# Reshaping a nanobody's interface with PhnN

A phenylalanine on a short strand, with helices nearby, marks this site on ribose 1,5-bisphosphate phosphokinase PhnN from Alphaproteobacteria. The binder is a 126-residue nanobody, numbered sequentially along its chain. All structures and outcomes here are computed, and none has been tested experimentally.

Target: MAEAARGTLFLVVGPSGAGKDSLLDAARRDLGSDLRYHFVQREITRPAEAGGEDHIPVSATDFSRRCIAGHYALFWQANGLGYGIPSGIVAQLDAGRDVICNASRAIVDIARERFTRLQVIVVTAPMPVLAQRIAARGRESVEEIEARLQRAKIALPQGSGVTVIVNDGELEDAARTFVSVLAAHRIS

Starting nanobody: AVQLQASGGGFVQPGGSLRLSCAASGFTSGYYIDGWFRQAPGKEREFVSAIEDDGSGTYYADSVKGRFTISRDNSKNTVYLQMNSLRAEDTATYYCARVEWEPSDDPGDLVGNLVWGQGTQVTVSS

Modelled complex:
């Protein structure tokens, strides 16, 4: 009973500009009070006031200590920042809850080694949409942005246990698709 | 992948000393941090000490500062924990661990992996 009732870890990955945070926020509004699901709050070495995600800020020193202390089930570094997924997700999965986790594609292989019930959700958008969203911040040319995005798109996970969600229109449509994917997995 | 083997545990009187060793075998392609943890019966595993791969930084739990010293000998791939002024509350199974940081396909990005060694028993008889 307990073994057969284990939850699934859903890793949500995707390039910058795909709207991954907005999609997760919409899904949390729909499913956040549903006890069958747990949406992870990540620990990040980014200050709390640095917008976007509602994360738990940690210092770089505390992050390093927490990594060796076993506080994180999954952890990585990207763009000068540390990211940690609290090890408490194991208890949530053992209790039969599906766990929804914003993650880097870089940790998918390690997660596959550690979690027997794992699904990867790739959130993406058409190249012009991604390029427009990124260009608002930089001095990069459209060509430079498109080249970066092409490499990121090629490197995304593919194959069995991967579901792609294209966020190319209404956020509500992509969110509905995401929620449907989560629900369909529980039925099967 | 790296494998860790802890040794050097035993029985000791209060006030005594022990030196634990953690021998690493295998290959780590990136940088890493080694640490010691302990677990007493019925308690959560707790952090004791850690050391960076080049020895540039050492860290200690408050409960062991001034009594325990972590060090490494990279020619032997071994980390040591010198435990002095031992107390009954230091009785526990001691574990060594390594956090490995490996390069990802994205330049400059790193993936972390925590590896545990088998434990060695330290008993301080009161």
């Amino acid at each position: 009973m307990a073994e057969a009732a284990r939850g699934t870890l859903f890793l949500v990955v995707g390039p910058s500009g795909a709207g991954k945070d907005s999609l997760l926020d919409a899904a949390r509004r729909d499913l956040g009070s549903d006890l069958r699901y747990h949406f992870v709050q990540r620990e990040i070495t980014r200050p709390a006031e640095a917008g976007g995600e509602d994360h738990i800020p940690v210092s770089a020193t505390d992050f390093s200590r927490r990594c060796i202390a076993g506080h994180y089930a999954l952890f990585w570094q990207a763009n000068g920042l540390g990211y940690g997924i609290p090890s408490g997700i194991v208890a949530q999965l053992d209790a039969g809850r599906d766990v929804i986790c914003n993650a880097s594609r870089a940790i998918v292989d390690i997660a596959r080694e550690r979690f027997t019930r794992l699904q990867v959700i790739v959130v993406t958008a058409p190249m012009p949409v991604l390029a427009q969203r990124i260009a608002a911040r930089g001095r990069e040319s459209v060509e430079e942005i498109e080249a970066r995005l092409q490499r990121a798109k090629i490197a995304l996970p593919q194959g069995s246990g991967v579901t792609v969600i294209v966020n190319d229109g209404e956020l509500e449509d992509a969110a509905r698709t995401f929620v449907s994917v989560l629900a369909a997995h529980r039925i099967s | 992948a790296v494998q860790l083997q802890a040794s050097g545990g035993g029985f000791v009187q209060p006030g005594g000393s022990l030196r634990l060793s953690c021998a690493a075998s295998g290959f780590t392609s990136g940088y890493y941090i080694d640490g010691w943890f302990r677990q007493a019966p019925g308690k959560e595993r707790e952090f004791v000490s850690a050391i960076e791969d080049d020895g540039s930084g050492t860290y200690y739990a408050d409960s062991v500062k001034g009594r325990f010293t972590i060090s490494r000998d990279n020619s032997k791939n071994t980390v040591y924990l010198q435990m002095n002024s031992l107390r009954a509350e230091d009785t526990a199974t001691y574990y060594c661990a390594r956090v490995e940081w490996e390069p990802s396909d994205d330049p400059g990005d790193l993936v972390g992996n925590l590896v545990w060694g088998q434990g060695t028993q330290v008993t301080v008889s009161s």

Each candidate makes substitutions in the incumbent, the best nanobody so far.

## 1. Leucine 110 to tyrosine

Leu110, in the binder's CDR3 loop, rests against target Gln77 and shares a backbone hydrogen bond with it. With tyrosine here, predicted affinity improves, and the candidate becomes the incumbent. Tyr110 keeps both interactions, so the contacts alone do not explain the gain.

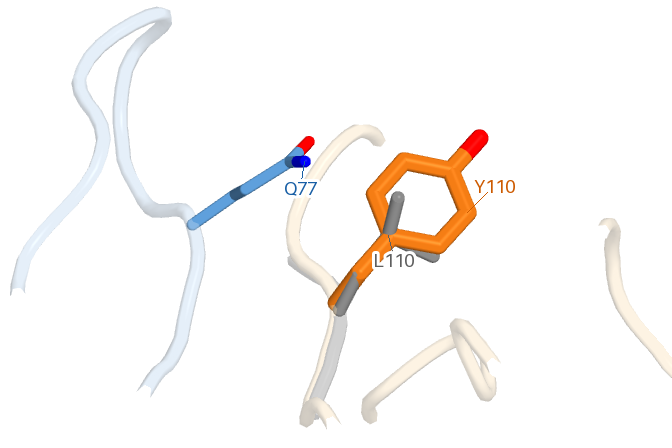
Leucine 110 to tyrosine beside Gln77, with the old side chain gray, the new one orange and the target blue. Dashes in these pictures mark polar contacts in a single prediction; the text counts only contacts that most of the models share.

## 2. Glycine 112 to tryptophan, asparagine 113 to valine

In CDR3, Gly112 pairs its backbone with that of target Phe75, while Asn113 hydrogen-bonds to target Arg114. Given these substitutions, the candidate is expected to fall far short of the incumbent. No reliable bound arrangement emerges. Tryptophan may crowd the backbone pairing, though valine could share the blame.

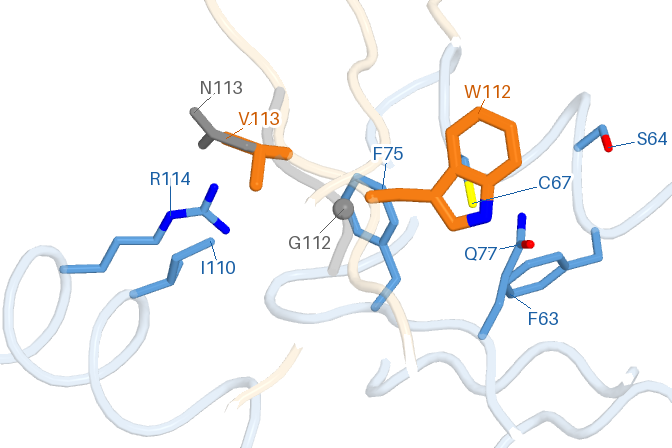
Glycine 112 to tryptophan and asparagine 113 to valine, overlaid on the earlier pose near target Phe75 and Arg114.

## 3. Leucine 114 to phenylalanine

Leu114, late in CDR3, leans on target Phe75. The short version: likely worse binding. Phe114 additionally reaches target Ile68 and Gly70, and binder Ile33 and Phe47 gain contacts. However, binder Tyr31 loses its hydrogen bond to target Gln77, and binder Phe37 leaves target Ile68. The larger ring may shift the nanobody unfavorably.

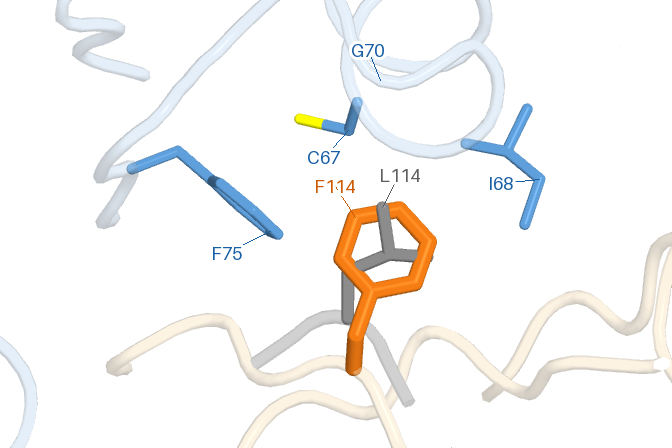
Leucine 114 to phenylalanine beside target Ile68, Gly70 and Phe75.

## 4. Valine 111 to tyrosine

Val111 of CDR3 nestles against target Ala106, Ile107 and Ile110 on a helix. The predicted verdict on tyrosine: a severely impaired binder. Tyr111 only grazes the target, and binder Asp109 and Leu114 lose contacts, although binder Ser104 gains one. This hydrophobic patch probably has too little room for the ring.

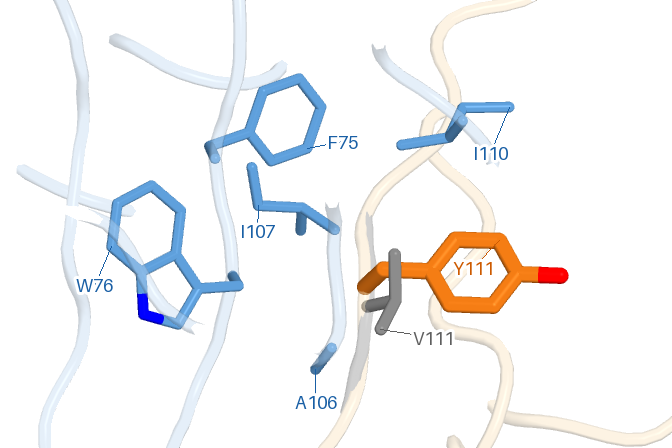
Valine 111 to tyrosine near target Ala106, Ile107 and Ile110.

## 5. Isoleucine 33 to valine, tryptophan 101 to asparagine

Ile33 of CDR1 brushes target Ile68, while Trp101 of CDR3 spreads across target Phe63, Cys67, Phe75, Trp76 and Gln77. Introduced into the incumbent, the pair produces a large loss in predicted binding. The candidate cannot be placed on the target with confidence. Losing tryptophan's broad nonpolar face is the likelier cause, but neither substitution is tested alone.

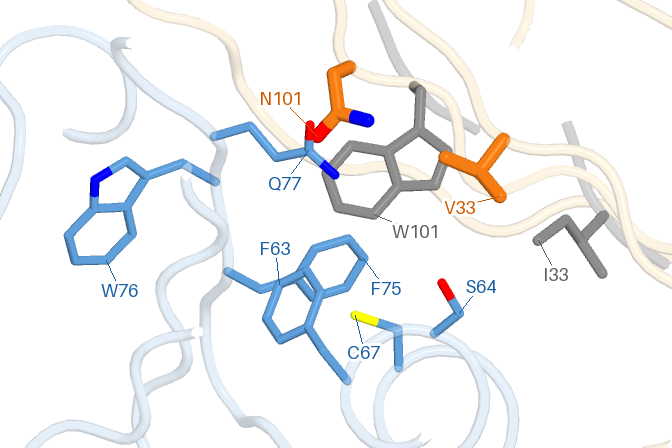
Isoleucine 33 to valine and tryptophan 101 to asparagine, with target Phe63, Phe75 and Trp76.

## 6. Tryptophan 101 to phenylalanine, aspartate 109 to glutamate

Binder Trp101 covers that aromatic patch, and binder Asp109 touches target Ala78 and hydrogen-bonds to the backbone of target Asn79. The modelled hold is neither appreciably tighter nor looser, so the incumbent stays.

Phe101 keeps every partner except target Cys67, and Glu109 redirects its hydrogen bond to target Ser104. Elsewhere in the binder, Gly108 and Ile33 gain contacts while Tyr31 and Leu114 lose them. These changes may roughly cancel.

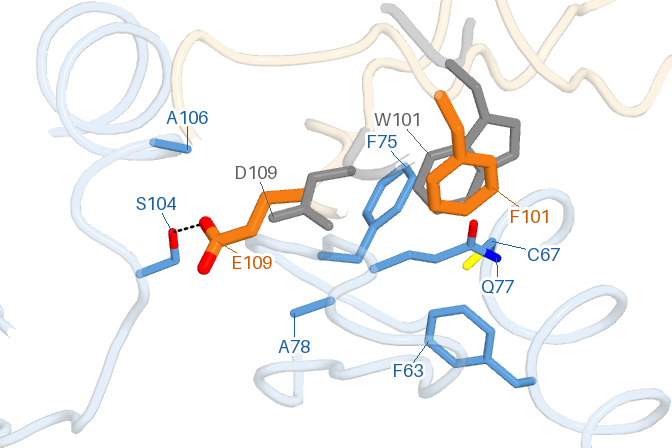
Tryptophan 101 to phenylalanine and aspartate 109 to glutamate, with target Cys67, Phe75, Ala78 and Ser104.

## 7. Asparagine 113 to arginine

Binder Asn113 hydrogen-bonds to target Arg114. With arginine in its place, computed affinity improves, and the substitution is carried forward. Binder Arg113 gives up that bond, lies against target Ile110 and forms a salt bridge with target Glu113. Its long stem and positive tip seem well matched to a helix offering both hydrophobic surface and negative charge.

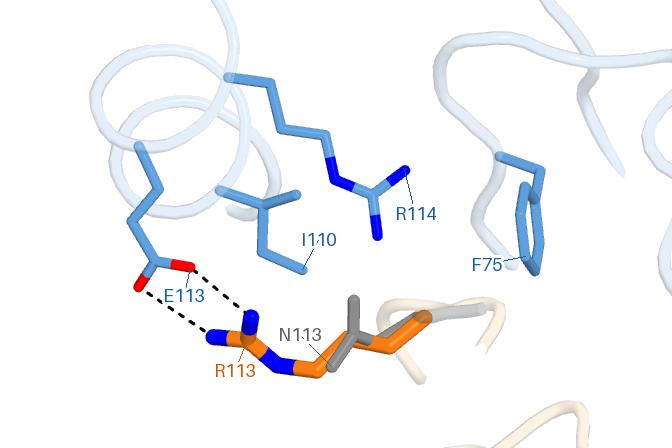
Asparagine 113 to arginine beside target Ile110, Glu113 and Arg114.

## 8. Tryptophan 101 to leucine, serine 104 to alanine

In CDR3, Trp101 spans the target's aromatic patch and Ser104 skims target Ala106. This candidate is expected to fall short of the incumbent in binding. Ala104 remains marginal, while Leu101 retains only target Phe75 and Gln77. The reduced coverage plausibly accounts for the loss, though alanine may contribute.

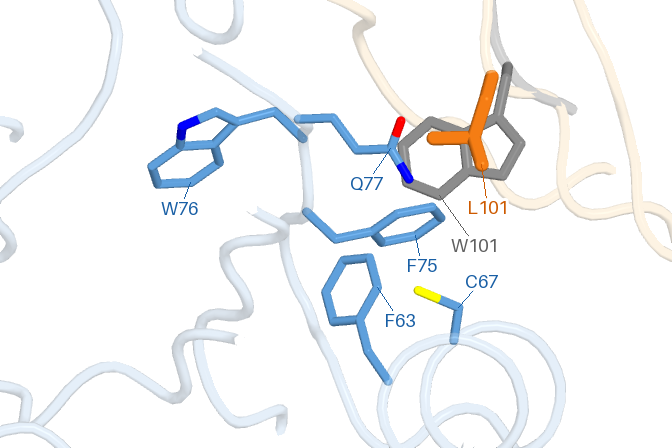
Tryptophan 101 to leucine among target Phe63, Cys67, Phe75, Trp76 and Gln77.

## 9. Valine 99 to alanine, serine 104 to aspartate

Val99 of CDR3 sits against target Cys67, Ile68 and Phe75, while binder Ser104 just reaches target Ala106. The computed verdict: a greatly impaired binder. Ala99 keeps only Ile68, Asp104 settles against Ala106, and binder Tyr31 loses its hydrogen bond. Alanine may leave a hydrophobic gap, but the added charge could also matter.

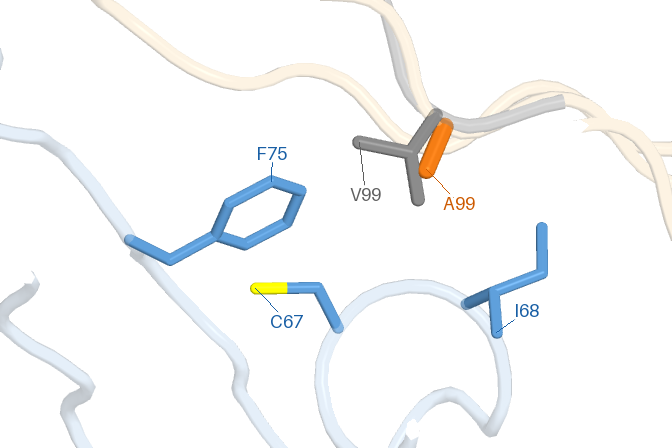
Valine 99 to alanine beside target Cys67, Ile68 and Phe75.

## 10. Tryptophan 101 to phenylalanine, tyrosine 110 to proline

Binder Trp101 lies on the aromatic patch, and binder Tyr110 pairs backbones with target Gln77. Together, the substitutions produce a large drop in predicted binding. Pro110 keeps its contacts, but Phe101 loses target Cys67, binder Asp109 releases target Asn79, and binder Tyr31 switches from target Gln77 to Ser64.

Since phenylalanine is tolerated in candidate 6, albeit with a different partner, suspicion falls on proline, whose rigid ring may strain the loop.

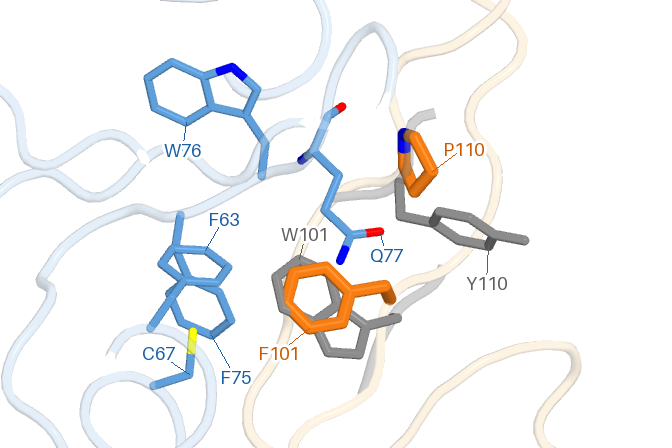
Tryptophan 101 to phenylalanine and tyrosine 110 to proline, with target Cys67, Phe75 and Gln77.

## 11. Tyrosine 110 to proline, glycine 112 to serine

Binder Tyr110 and Gly112 make backbone hydrogen bonds to target Gln77 and Phe75, respectively. With both replaced, the modelled hold is far looser. No trustworthy pose results. Proline restricts the backbone and serine adds a side chain where there was none, so either could upset pairing with the target strand.

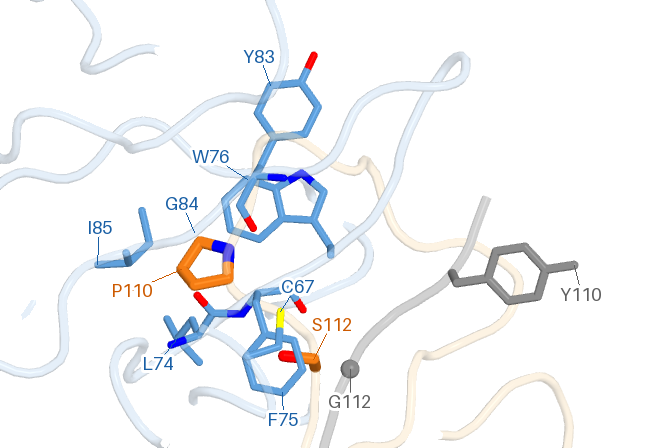
Tyrosine 110 to proline and glycine 112 to serine, overlaid on the earlier pose near target Leu74, Phe75 and Trp76.

## 12. Valine 99 to methionine

Binder Val99 contacts target Cys67, Ile68 and Phe75. With methionine, predicted affinity worsens sharply. Met99 touches the same residues, so the contacts offer no explanation. Taken with candidate 9, the result suggests a space that suits valine's compact, branched shape.

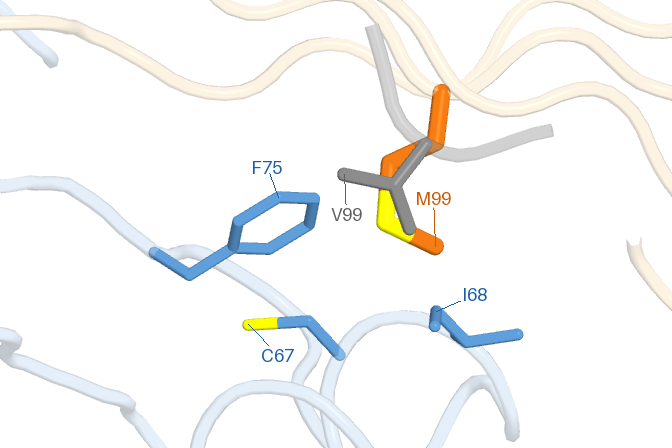
Valine 99 to methionine beside target Cys67, Ile68 and Phe75.

## 13. Leucine 114 to phenylalanine, alongside Arg113

Binder Leu114 still rests on target Phe75, now in an incumbent carrying Arg113. Given phenylalanine, the candidate is expected to bind less well. Phe114 adds target Gly70, but binder Tyr31 and Phe37 lose the same contacts as in candidate 3, and binder Val99 leaves target Cys67. The repetition supports the idea that this ring displaces other parts of the interface.

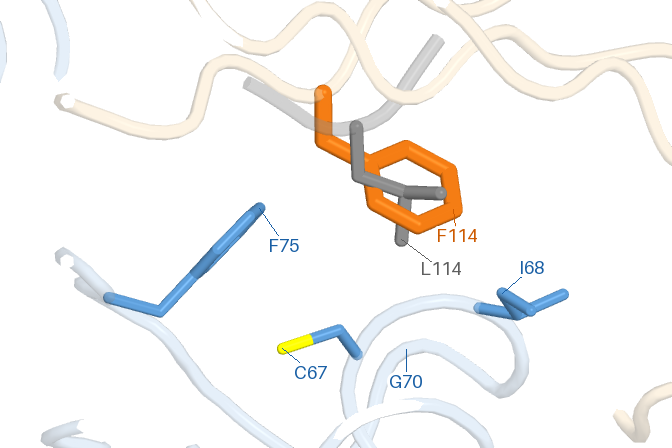
Leucine 114 to phenylalanine near target Cys67, Gly70 and Phe75.

## 14. Glycine 57 to arginine, serine 104 to threonine

Gly57 of CDR2 has no consistent target partner, and binder Ser104 only grazes target Ala106. In short, better binding is predicted, and this candidate becomes the incumbent. Arg57 reaches target Thr61, while Thr104 rests more fully on Ala106, perhaps through its extra methyl group. Either contact, or both, could supply the gain.

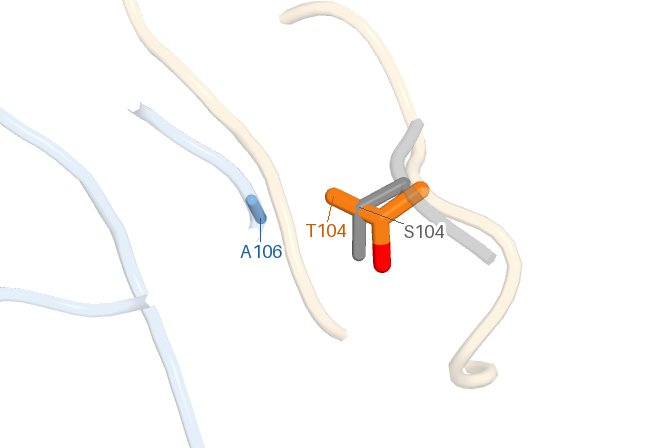
Serine 104 to threonine beside target Ala106.

## 15. Glycine 35 to tyrosine, arginine 57 to threonine

Gly35 of CDR1 scarcely meets target Ile68, and binder Arg57 lies against target Thr61. The predicted verdict: a much weaker binder. Tyr35 presses on Ile68, but Thr57 makes no lasting contact. Binder Ile33 loses target Ser64 and Ile68, and binder Phe37 loses target Ala69. Tyrosine may wedge the surfaces apart, although its effect cannot be separated from losing arginine.

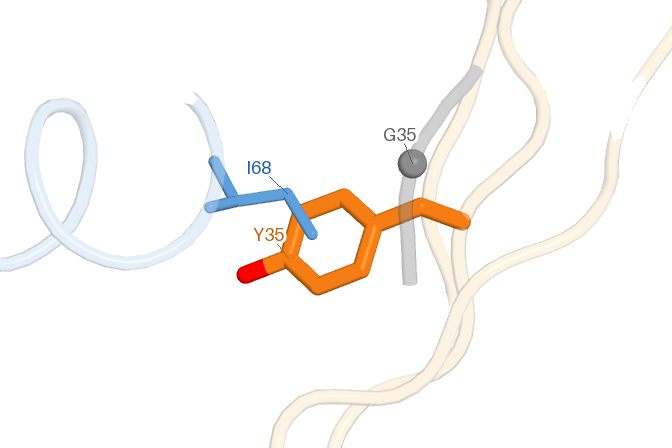
Glycine 35 to tyrosine beside target Ile68.

## What this target wants

The best design is candidate 14, predicted to bind far better than the start and with a confidently modelled interface. It carries leucine 110 to tyrosine, asparagine 113 to arginine, glycine 57 to arginine and serine 104 to threonine.

Final nanobody: AVQLQASGGGFVQPGGSLRLSCAASGFTSGYYIDGWFRQAPGKEREFVSAIEDDGSRTYYADSVKGRFTISRDNSKNTVYLQMNSLRAEDTATYYCARVEWEPTDDPGDYVGRLVWGQGTQVTVSS

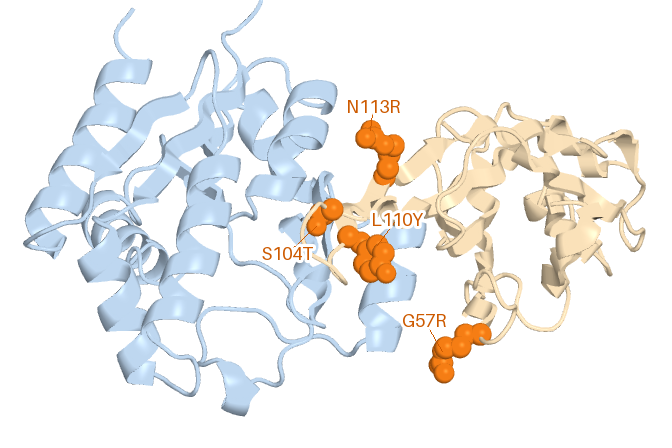
The final complex, with the target pale blue, the binder pale orange and the substituted side chains as orange spheres.

The predictions favor a CDR3 that pairs its backbone with target Gln77 and Phe75, through tyrosine at binder position 110 and glycine at 112. Around that pairing, they favor compact valines at 99 and 111, leucine over phenylalanine at 114, and a broad aromatic at 101, where tryptophan serves and phenylalanine may suffice. Binder Ile33, Phe37, Phe47 and Ala50 add nonpolar cover for target Ile68 and Ala69.

The favored charges are complementary, with binder Arg113 facing target Glu113 and binder Asp106 facing target Arg105. Binder Tyr31 and Asp109 supply hydrogen bonds, and Arg57 and Thr104 are favored as a pair.

The predictions discourage methionine at binder position 99 and aromatic rings at 111 or 114. On the less certain evidence of paired substitutions, they also discourage proline at 110, replacing glycine at 35 or 112, alanine at 99 and smaller nonaromatic residues at 101.